The target is an Hpt domain-containing protein from an unclassified Clostridium, possibly a single domain of the full protein.

Target sequence: MNFDDGLEKLGINKGEIISRFANNTNLVEKFIKAFLKDNTYYELKEAVDNLDYKEIEIKAHTLKGISLNLSFHTLFLLCTELVNDIRAHKYNKIKELFLDIKNEYERICKIISSIN

Starting minibinder sequence: QLSEESKEELKAAIEEIFEEGADYEAVKDFYFNPDNPEAQEKEKEFYDELVDLLEEYGYEEAERIVGAAFSLIATGFLASDPEEAEEVLLEFVQ

Predicted starting complex, target first:
């Protein structure tokens, strides 16, 4: 699958993400592909497994920022909700939200892995 | 149009700014603590320093370039240490 097809499957508006990278198209592709090497998701998973609320907040906030920069809009919204819930001391949905985050993360990684 | 000599001078100036890692820490600290006045001030000082530097070398979109680089650096993505953070900015000025 070429990169433009990958962006379409990811649901990313090409013009928007290129503009966010100061019109540097090569950096867009570099950073999207590099998402596969980023460990923030796995660090968030570990924090959730340990119910380490402070670490959950830090890693979810980090993944939220990465998602925004790469235009992973669904992942951004899910991470935003998790951060807001932790800051509001609302812990009852953490596992449910993390399952949604996991499913979206895996979907994104599968699409990126299919890009040549 | 920027000569190869001027590009090397710019890269060296950027490397010097990032040398101690204070810029890197300020950008990340601001991302996690946006309401802290000290974090706001430190991030702005590095932002303005880099914008002034790029404008000196003729980059008309200096604010857009520095803002994009800081947004990426703030998350630590491909910017896990000061050297990687510097490389993110250098990619925009190639």
């Amino acid at each position: 699958m070429n990169f433009d097809d990958g962006l379409e499957k990811l649901g990313i508006n090409k013009g928007e993400i290129i503009s966010r990278f100061a019109n540097n198209t090569n950096l867009v592709e570099k950073f999207i592909k590099a998402f596969l090497k980023d460990n923030t998701y796995y660090e968030l998973k570990e924090a959730v497994d340990n119910l380490d609320y402070k670490e959950i907040e830090i890693k979810a906030h980090t993944l939220k920022g990465i998602s925004l920069n790469l235009s992973f809009h669904t992942l951004f919204l899910l991470c935003t909700e998790l951060v807001n819930d932790i800051r509001a001391h609302k812990y009852n949905k953490i596992k449910e939200l993390f399952l949604d985050i996991k499913n979206e993360y895996e979907r994104i990684c599968k699409i990126i892995s299919s890009i040549n | 149009q920027l000569s190869e000599e001027s590009k090397e001078e710019l890269k060296a100036a950027i490397e010097e700014i990032f040398e101690e890692g204070a810029d890197y820490e300020a950008v990340k600290d601001f991302y996690f603590n946006p309401d802290n006045p000290e974090a706001q001030e430190k991030e702005k000082e590095f932002y303005d320093e880099l914008v002034d530097l790029l404008e000196e070398y003729g980059y008309e979109e200096a604010e857009r370039i520095v803002g994009a680089a800081f947004s990426l650096i703030a998350t630590g993505f491909l910017a896990s240490d000061p050297e990687e953070a510097e490389e993110v900015l250098l990619e925009f000025v190639q």

All structures and effects on binding described here are computed predictions, and none has been tested by experiment.

## Step 1: Arg64 to Ala

The first edit changes Arg64 to Ala in helix 4 of the binder. The arginine forms hydrogen bonds with target Ser19, including its backbone, and rests against target Ala22.

The variant is a better predicted binder than the starting design, and the edit is kept. Ala64 only grazes Ala22 and the hydrogen bonds are gone, but binder Ala68 now meets target Phe21. Removing a long, flexible side chain may let the helix settle closer to this nonpolar patch.

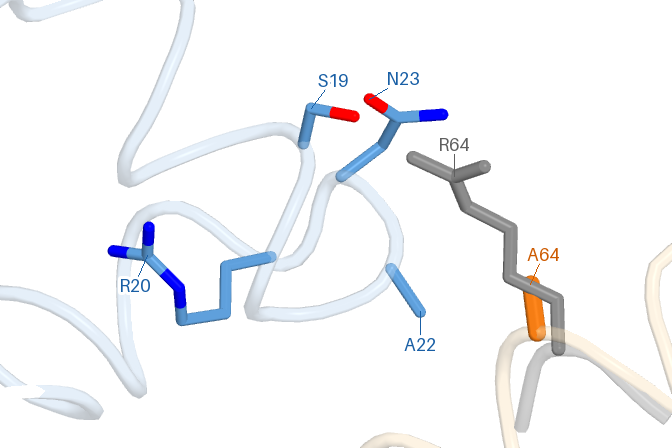
Arg64 to Ala near target Ser19, Arg20 and Ala22, with the old side chain in gray, the new one in orange and target residues in blue. Dashes in these pictures mark polar contacts in a single prediction; the discussion ignores those that don't recur across predictions.

## Step 2: Phe77 to His

Binder Phe77 to His alters a loop residue that lies against target Phe31, Ala34, Phe35, Asp38 and Ile66.

The result is a much poorer predicted binder than the best design so far. No reliable bound arrangement emerges, so new contacts cannot be assigned. Histidine is aromatic but smaller and more polar, and it probably suits this largely hydrophobic site less well.

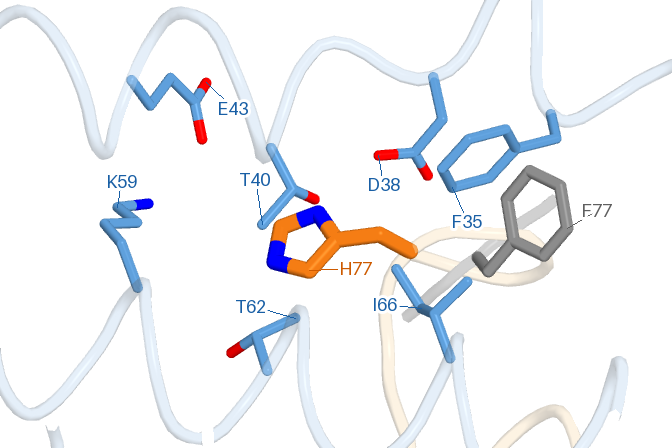
Phe77 to His, shown with target Phe35, Asp38, Thr62 and Ile66.

## Step 3: Phe32 to Pro

In helix 2 of the binder, Phe32 contacts target Ile58 and His61. The edit is Phe32 to Pro.

This makes a far poorer predicted binder, whose position on the target is uncertain. Proline removes the aromatic ring and lacks the backbone NH used in helical hydrogen bonding. Lost packing, a distorted helix or both could be responsible.

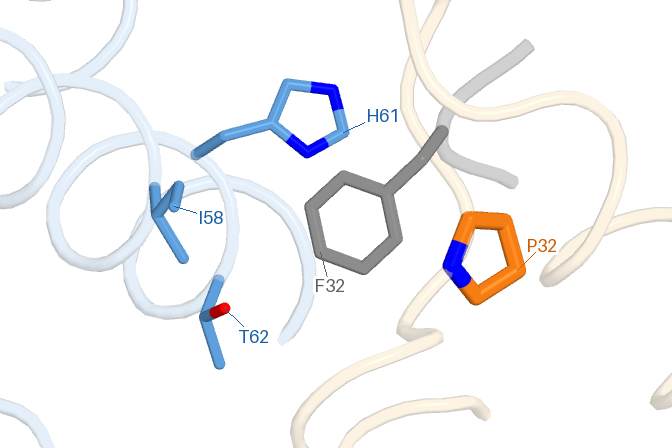
Phe32 to Pro beside target Ile58, His61 and Thr62.

## Step 4: Glu91 to Arg

Glu91 to Arg reverses a charge in binder helix 5. The glutamate forms a salt bridge with target Lys30, touches target Leu27 and makes a backbone hydrogen bond to target Asn24.

Compared with the best design so far, the variant is a much poorer predicted binder, and the complex cannot be modeled with confidence. A positive side chain next to Lys30 would likely turn an attraction into a repulsion.

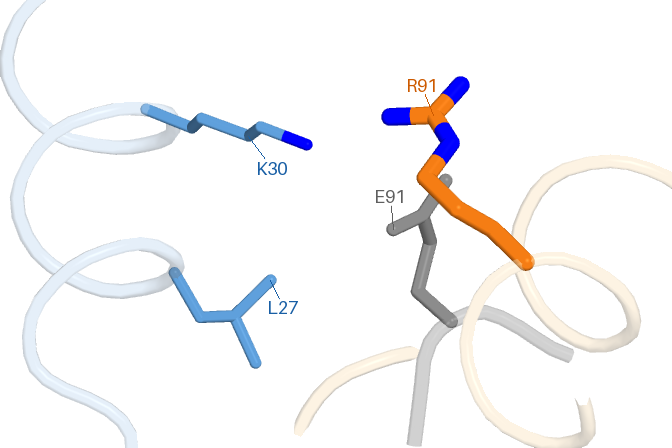
Glu91 to Arg with target Leu27 and Lys30.

## Step 5: Thr75 to Tyr and Phe92 to Tyr

This step combines binder edits Thr75 to Tyr and Phe92 to Tyr. Thr75, in helix 4, sits against target Gly65 and Ile66. Phe92, in helix 5, contacts target Phe21, Ala22, Asn24 and Leu27.

Together they give a far poorer predicted binder with no well-defined binding mode. Tyrosine may be too large for the space beside Gly65, and at position 92 it may push a hydroxyl into nonpolar surroundings. The effects of the two edits cannot be separated.

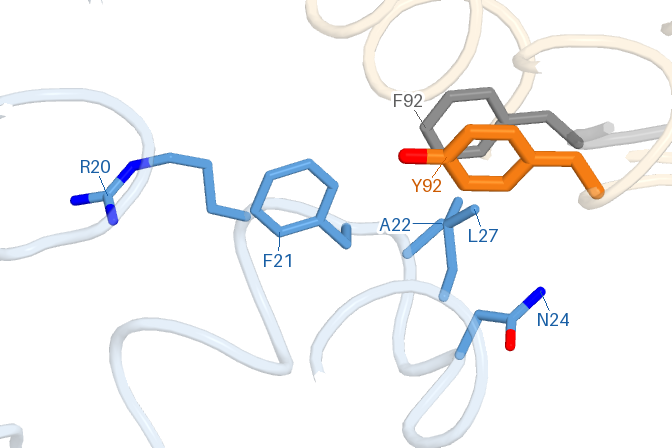
Phe92 to Tyr among target Phe21, Ala22, Asn24 and Leu27.

## Step 6: Leu78 to Phe

Binder Leu78, a loop residue, touches target Phe31 and Ala34. The edit is Leu78 to Phe.

The variant is a poorer predicted binder and is set aside. Phe78 still touches Phe31 and reaches target Leu70, but it leaves Ala34, and binder Phe77 loses its own contact with target Phe31. The larger ring seems to gain its place at its neighbor's expense.

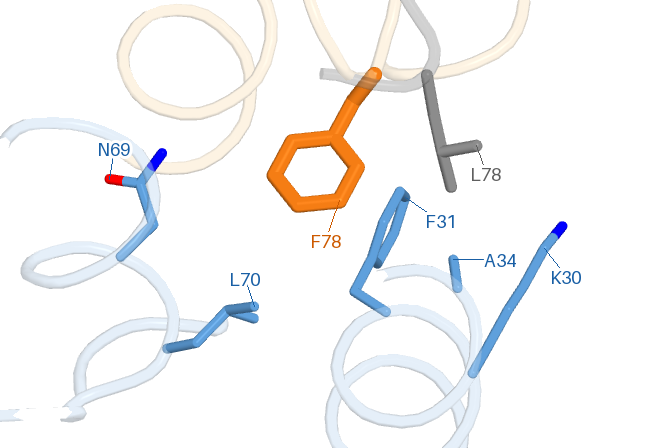
Leu78 to Phe near target Phe31, Ala34 and Leu70.

## Step 7: Phe77 to Asn

Phe77 to Asn replaces the binder loop ring that nestles among target Phe31, Ala34, Phe35, Asp38 and Ile66.

A much poorer predicted binder results, with no dependable placement on the target. A small polar amide would cover little of the hydrophobic surface. As with histidine, hydrogen-bonding ability does not appear to make up for the phenyl ring.

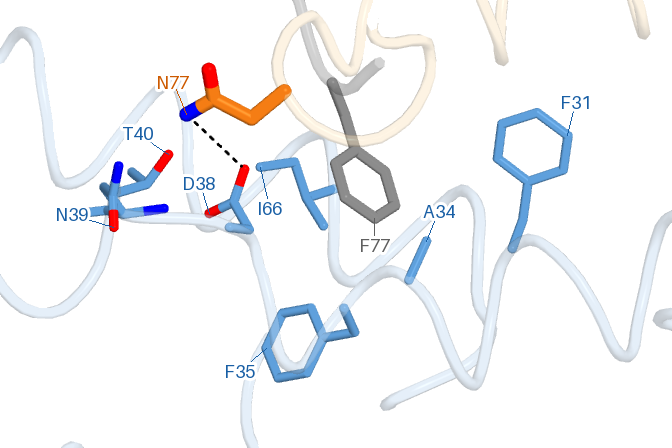
Phe77 to Asn with target Phe31, Ala34, Phe35, Asp38 and Ile66.

## Step 8: Phe92 to Arg

The edit Phe92 to Arg falls in binder helix 5, where the ring meets target Phe21, Ala22, Asn24 and Leu27.

Against the best design so far, this is a far poorer predicted binder, and its bound orientation is unresolved. The patch is mostly nonpolar, so burying a charged group there is probably costly. Because this edit is made alone, it points to the importance of position 92 more directly than step 5 does.

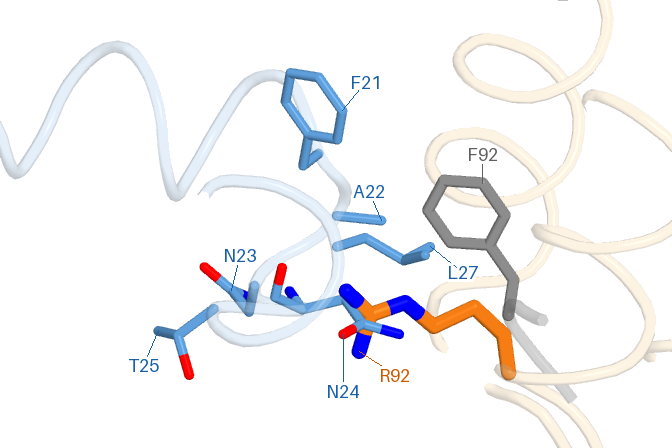
Phe92 to Arg, with the variant superimposed on the earlier design's pose, near target Phe21, Ala22, Asn24 and Leu27.

## Step 9: Tyr31 to Phe and Ile65 to Phe

Two binder edits are made together, Tyr31 to Phe in helix 2 and Ile65 to Phe in helix 4. Tyr31 leans on target His61 and forms hydrogen bonds with the backbone of target His61 and Gly65. Ile65 only brushes target Ala22.

The pair yields a much poorer predicted binder that lacks a convincing modeled complex. Phe31 in the binder has no hydroxyl for those hydrogen bonds, while a ring at position 65 could crowd its surroundings. Either edit, or both, may be the cause.

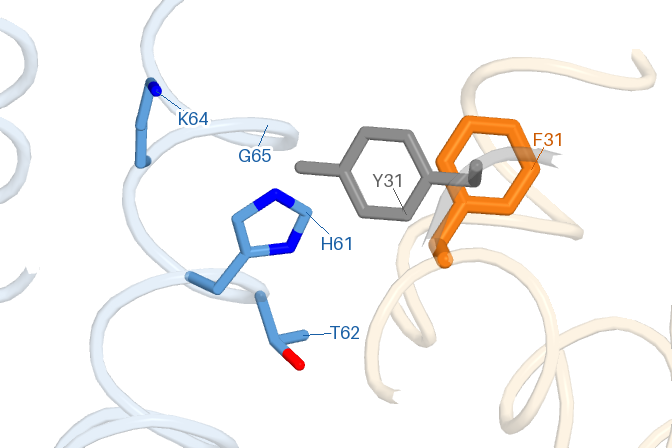
Tyr31 to Phe beside target His61, Thr62, Lys64 and Gly65.

## Step 10: Phe77 to Lys

Binder Phe77 to Lys puts a positive charge at the loop position that contacts target Phe31, Ala34, Phe35, Asp38 and Ile66.

The design is a far poorer predicted binder, again without a trustworthy pose. Lysine could in principle pair with Asp38, but that possibility does not rescue it. The histidine, asparagine and lysine variants together suggest that this site depends on nonpolar bulk.

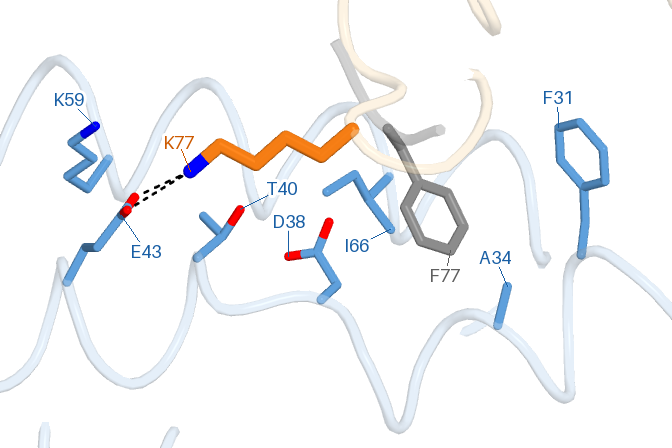
Phe77 to Lys with target Phe31, Ala34, Asp38 and Ile66.

## Step 11: Leu72 to Phe

In binder helix 4, Leu72 lies against target Phe21, Phe31 and Asn69. The edit is Leu72 to Phe.

This variant is a better predicted binder and becomes the best design so far, carrying Ala64 with it. Phe72 keeps the leucine's partners and also reaches target Leu70. Binder Phe92 gains contact with target Phe31 and loses target Ala22, and binder Ala68 no longer meets target Phe21. The larger ring probably fills the space among the target's aromatic residues more completely. The same substitution had the opposite effect at position 78, so the value of added bulk appears to depend on the room available.

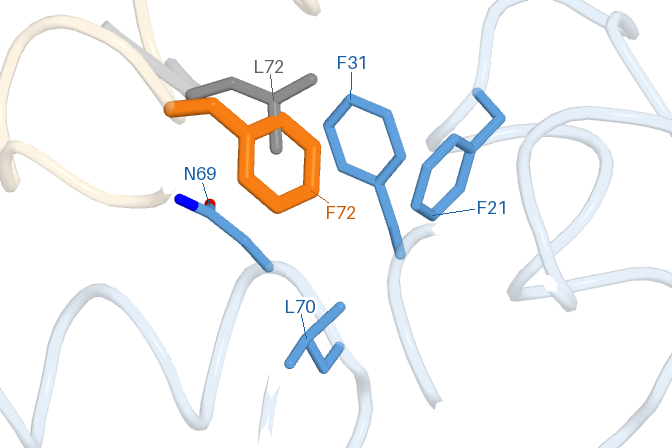
Leu72 to Phe among target Phe21, Phe31, Asn69 and Leu70.

## Step 12: Tyr31 to Asp

Tyr31 to Asp changes the binder helix 2 residue that rests on target His61 and hydrogen-bonds to the backbone of target His61 and Gly65.

Relative to the best design so far, it produces a much poorer predicted binder. Asp31 makes only marginal contact with His61, and the hydrogen bonds disappear. Aspartate is probably too short to reach, and it cannot ordinarily donate a hydrogen bond. This result and step 9 are both consistent with a role for the tyrosine hydroxyl, although aspartate also removes the ring.

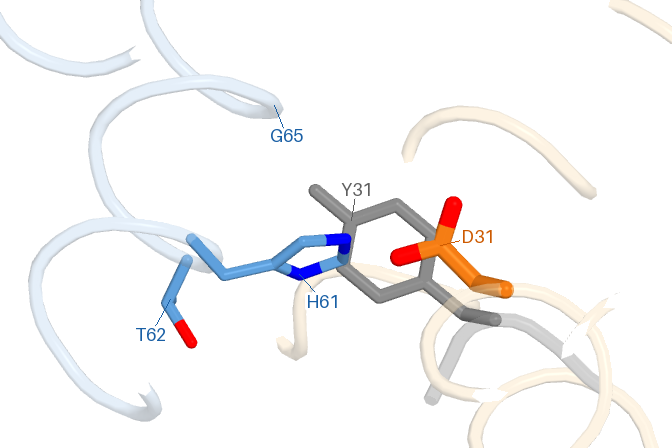
Tyr31 to Asp near target His61, Thr62 and Gly65.

## Step 13: Thr75 to Ala

Binder Thr75 to Ala shortens the helix 4 side chain that touches target Gly65 and Ile66.

The outcome is a far poorer predicted binder whose docking is uncertain. Alanine may leave a gap where the branched threonine fits closely. Taken with the tyrosine variant, this suggests a narrow size preference, though that earlier variant carried a second edit.

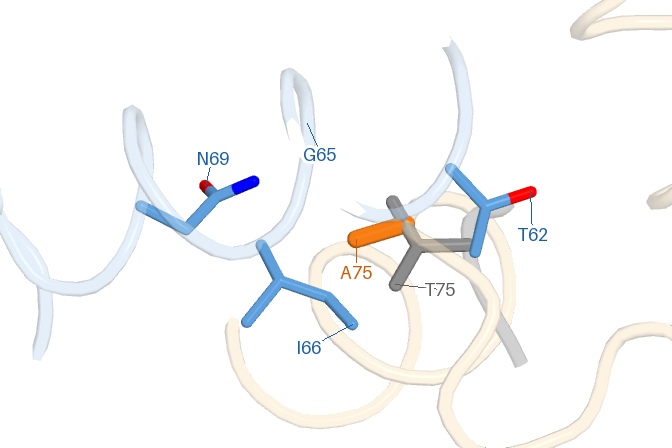
Thr75 to Ala with target Thr62, Gly65, Ile66 and Asn69.

## Step 14: Tyr47 to Phe

Tyr47, in binder helix 3, has no persistent contact with the target. The edit is Tyr47 to Phe.

The variant is an equally good predicted binder, or nearly so, and the best design so far keeps Tyr47. Phe47 also stays clear of the target, which likely explains why losing the hydroxyl matters little.

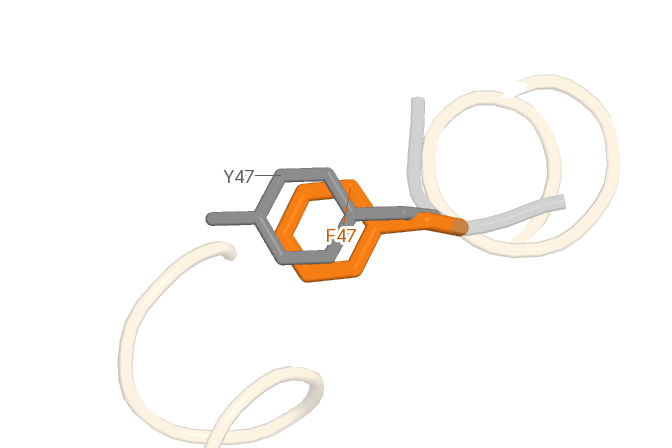
Tyr47 to Phe, with no target residue near enough to draw.

## Step 15: Phe72 to Gly and Phe77 to Leu

The binder edits are Phe72 to Gly and Phe77 to Leu. Phe72 contacts target Phe21, Phe31, Asn69 and Leu70. Phe77 now touches target Leu70 as well as Phe31, Ala34, Phe35, Asp38 and Ile66.

The combination is a much poorer predicted binder, and no bound structure can be assigned reliably. Glycine would leave a cavity and may loosen helix 4, while leucine offers less surface than the ring it replaces. This step cannot show whether Leu77 alone would be tolerated.

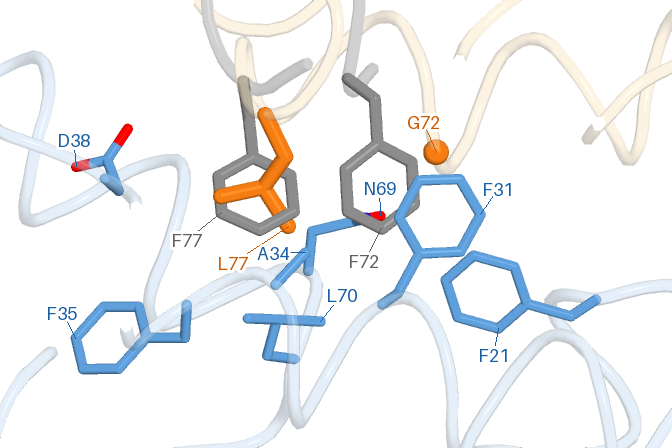
Phe72 to Gly and Phe77 to Leu, with target Phe21, Phe31, Phe35 and Leu70.

## Step 16: Asp23 to Leu and Lys42 to Ala

Asp23 to Leu in binder helix 2 is paired with Lys42 to Ala in binder helix 3. Neither original residue contacts the target consistently.

The variant is a better predicted binder than the best design so far, and both edits are kept. Neither new side chain engages the target, so contacts do not explain the gain. An effect on the binder's own fold is possible, but neither edit can be credited individually.

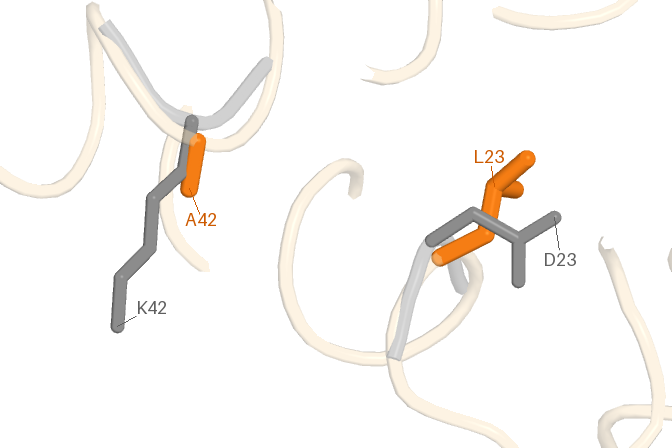
Asp23 to Leu and Lys42 to Ala, both too far from the target for any of its residues to be drawn.

## Final design and target preferences

The best design overall carries Asp23 to Leu, Lys42 to Ala, Arg64 to Ala and Leu72 to Phe. It is a far better predicted binder than the starting design, and its interface is modeled with confidence.

Final sequence: QLSEESKEELKAAIEEIFEEGALYEAVKDFYFNPDNPEAQEAEKEFYDELVDLLEEYGYEEAEAIVGAAFSFIATGFLASDPEEAEEVLLEFVQ

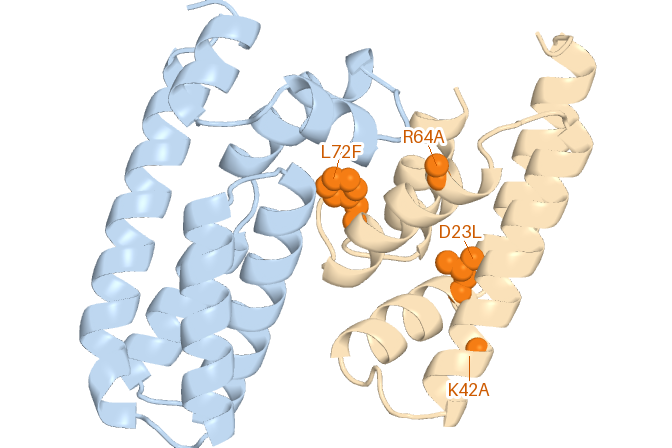
The final complex, with the target in pale blue, the binder in pale orange and side chains that differ from the start as orange spheres.

The predictions favor a binder that covers the hydrophobic surface around target Phe31 with closely fitted nonpolar side chains. Binder Phe72 lies against target Phe21, Phe31 and Leu70, Phe77 extends toward target Phe35 and Ile66, and Phe92 covers target Phe21, Leu27 and Phe31. Leucine is preferred to phenylalanine at binder position 78, and threonine to alanine at position 75, opposite target Gly65 and Ile66.

Around this core, the models favor binder Tyr31 for hydrogen bonds to the target backbone at His61 and Gly65, Phe32 against target Ile58 and His61, and Glu91 opposite target Lys30. A small residue suits binder position 64, beside target Ala22. Binder Ser71 retains a backbone hydrogen bond to target Asn69 but is never varied.

The binder changes that the predictions disfavor are polar or charged residues at 77, arginine at 91 or 92, proline at 32, aspartate at 31, a smaller side chain at 75 and a bulkier one at 78.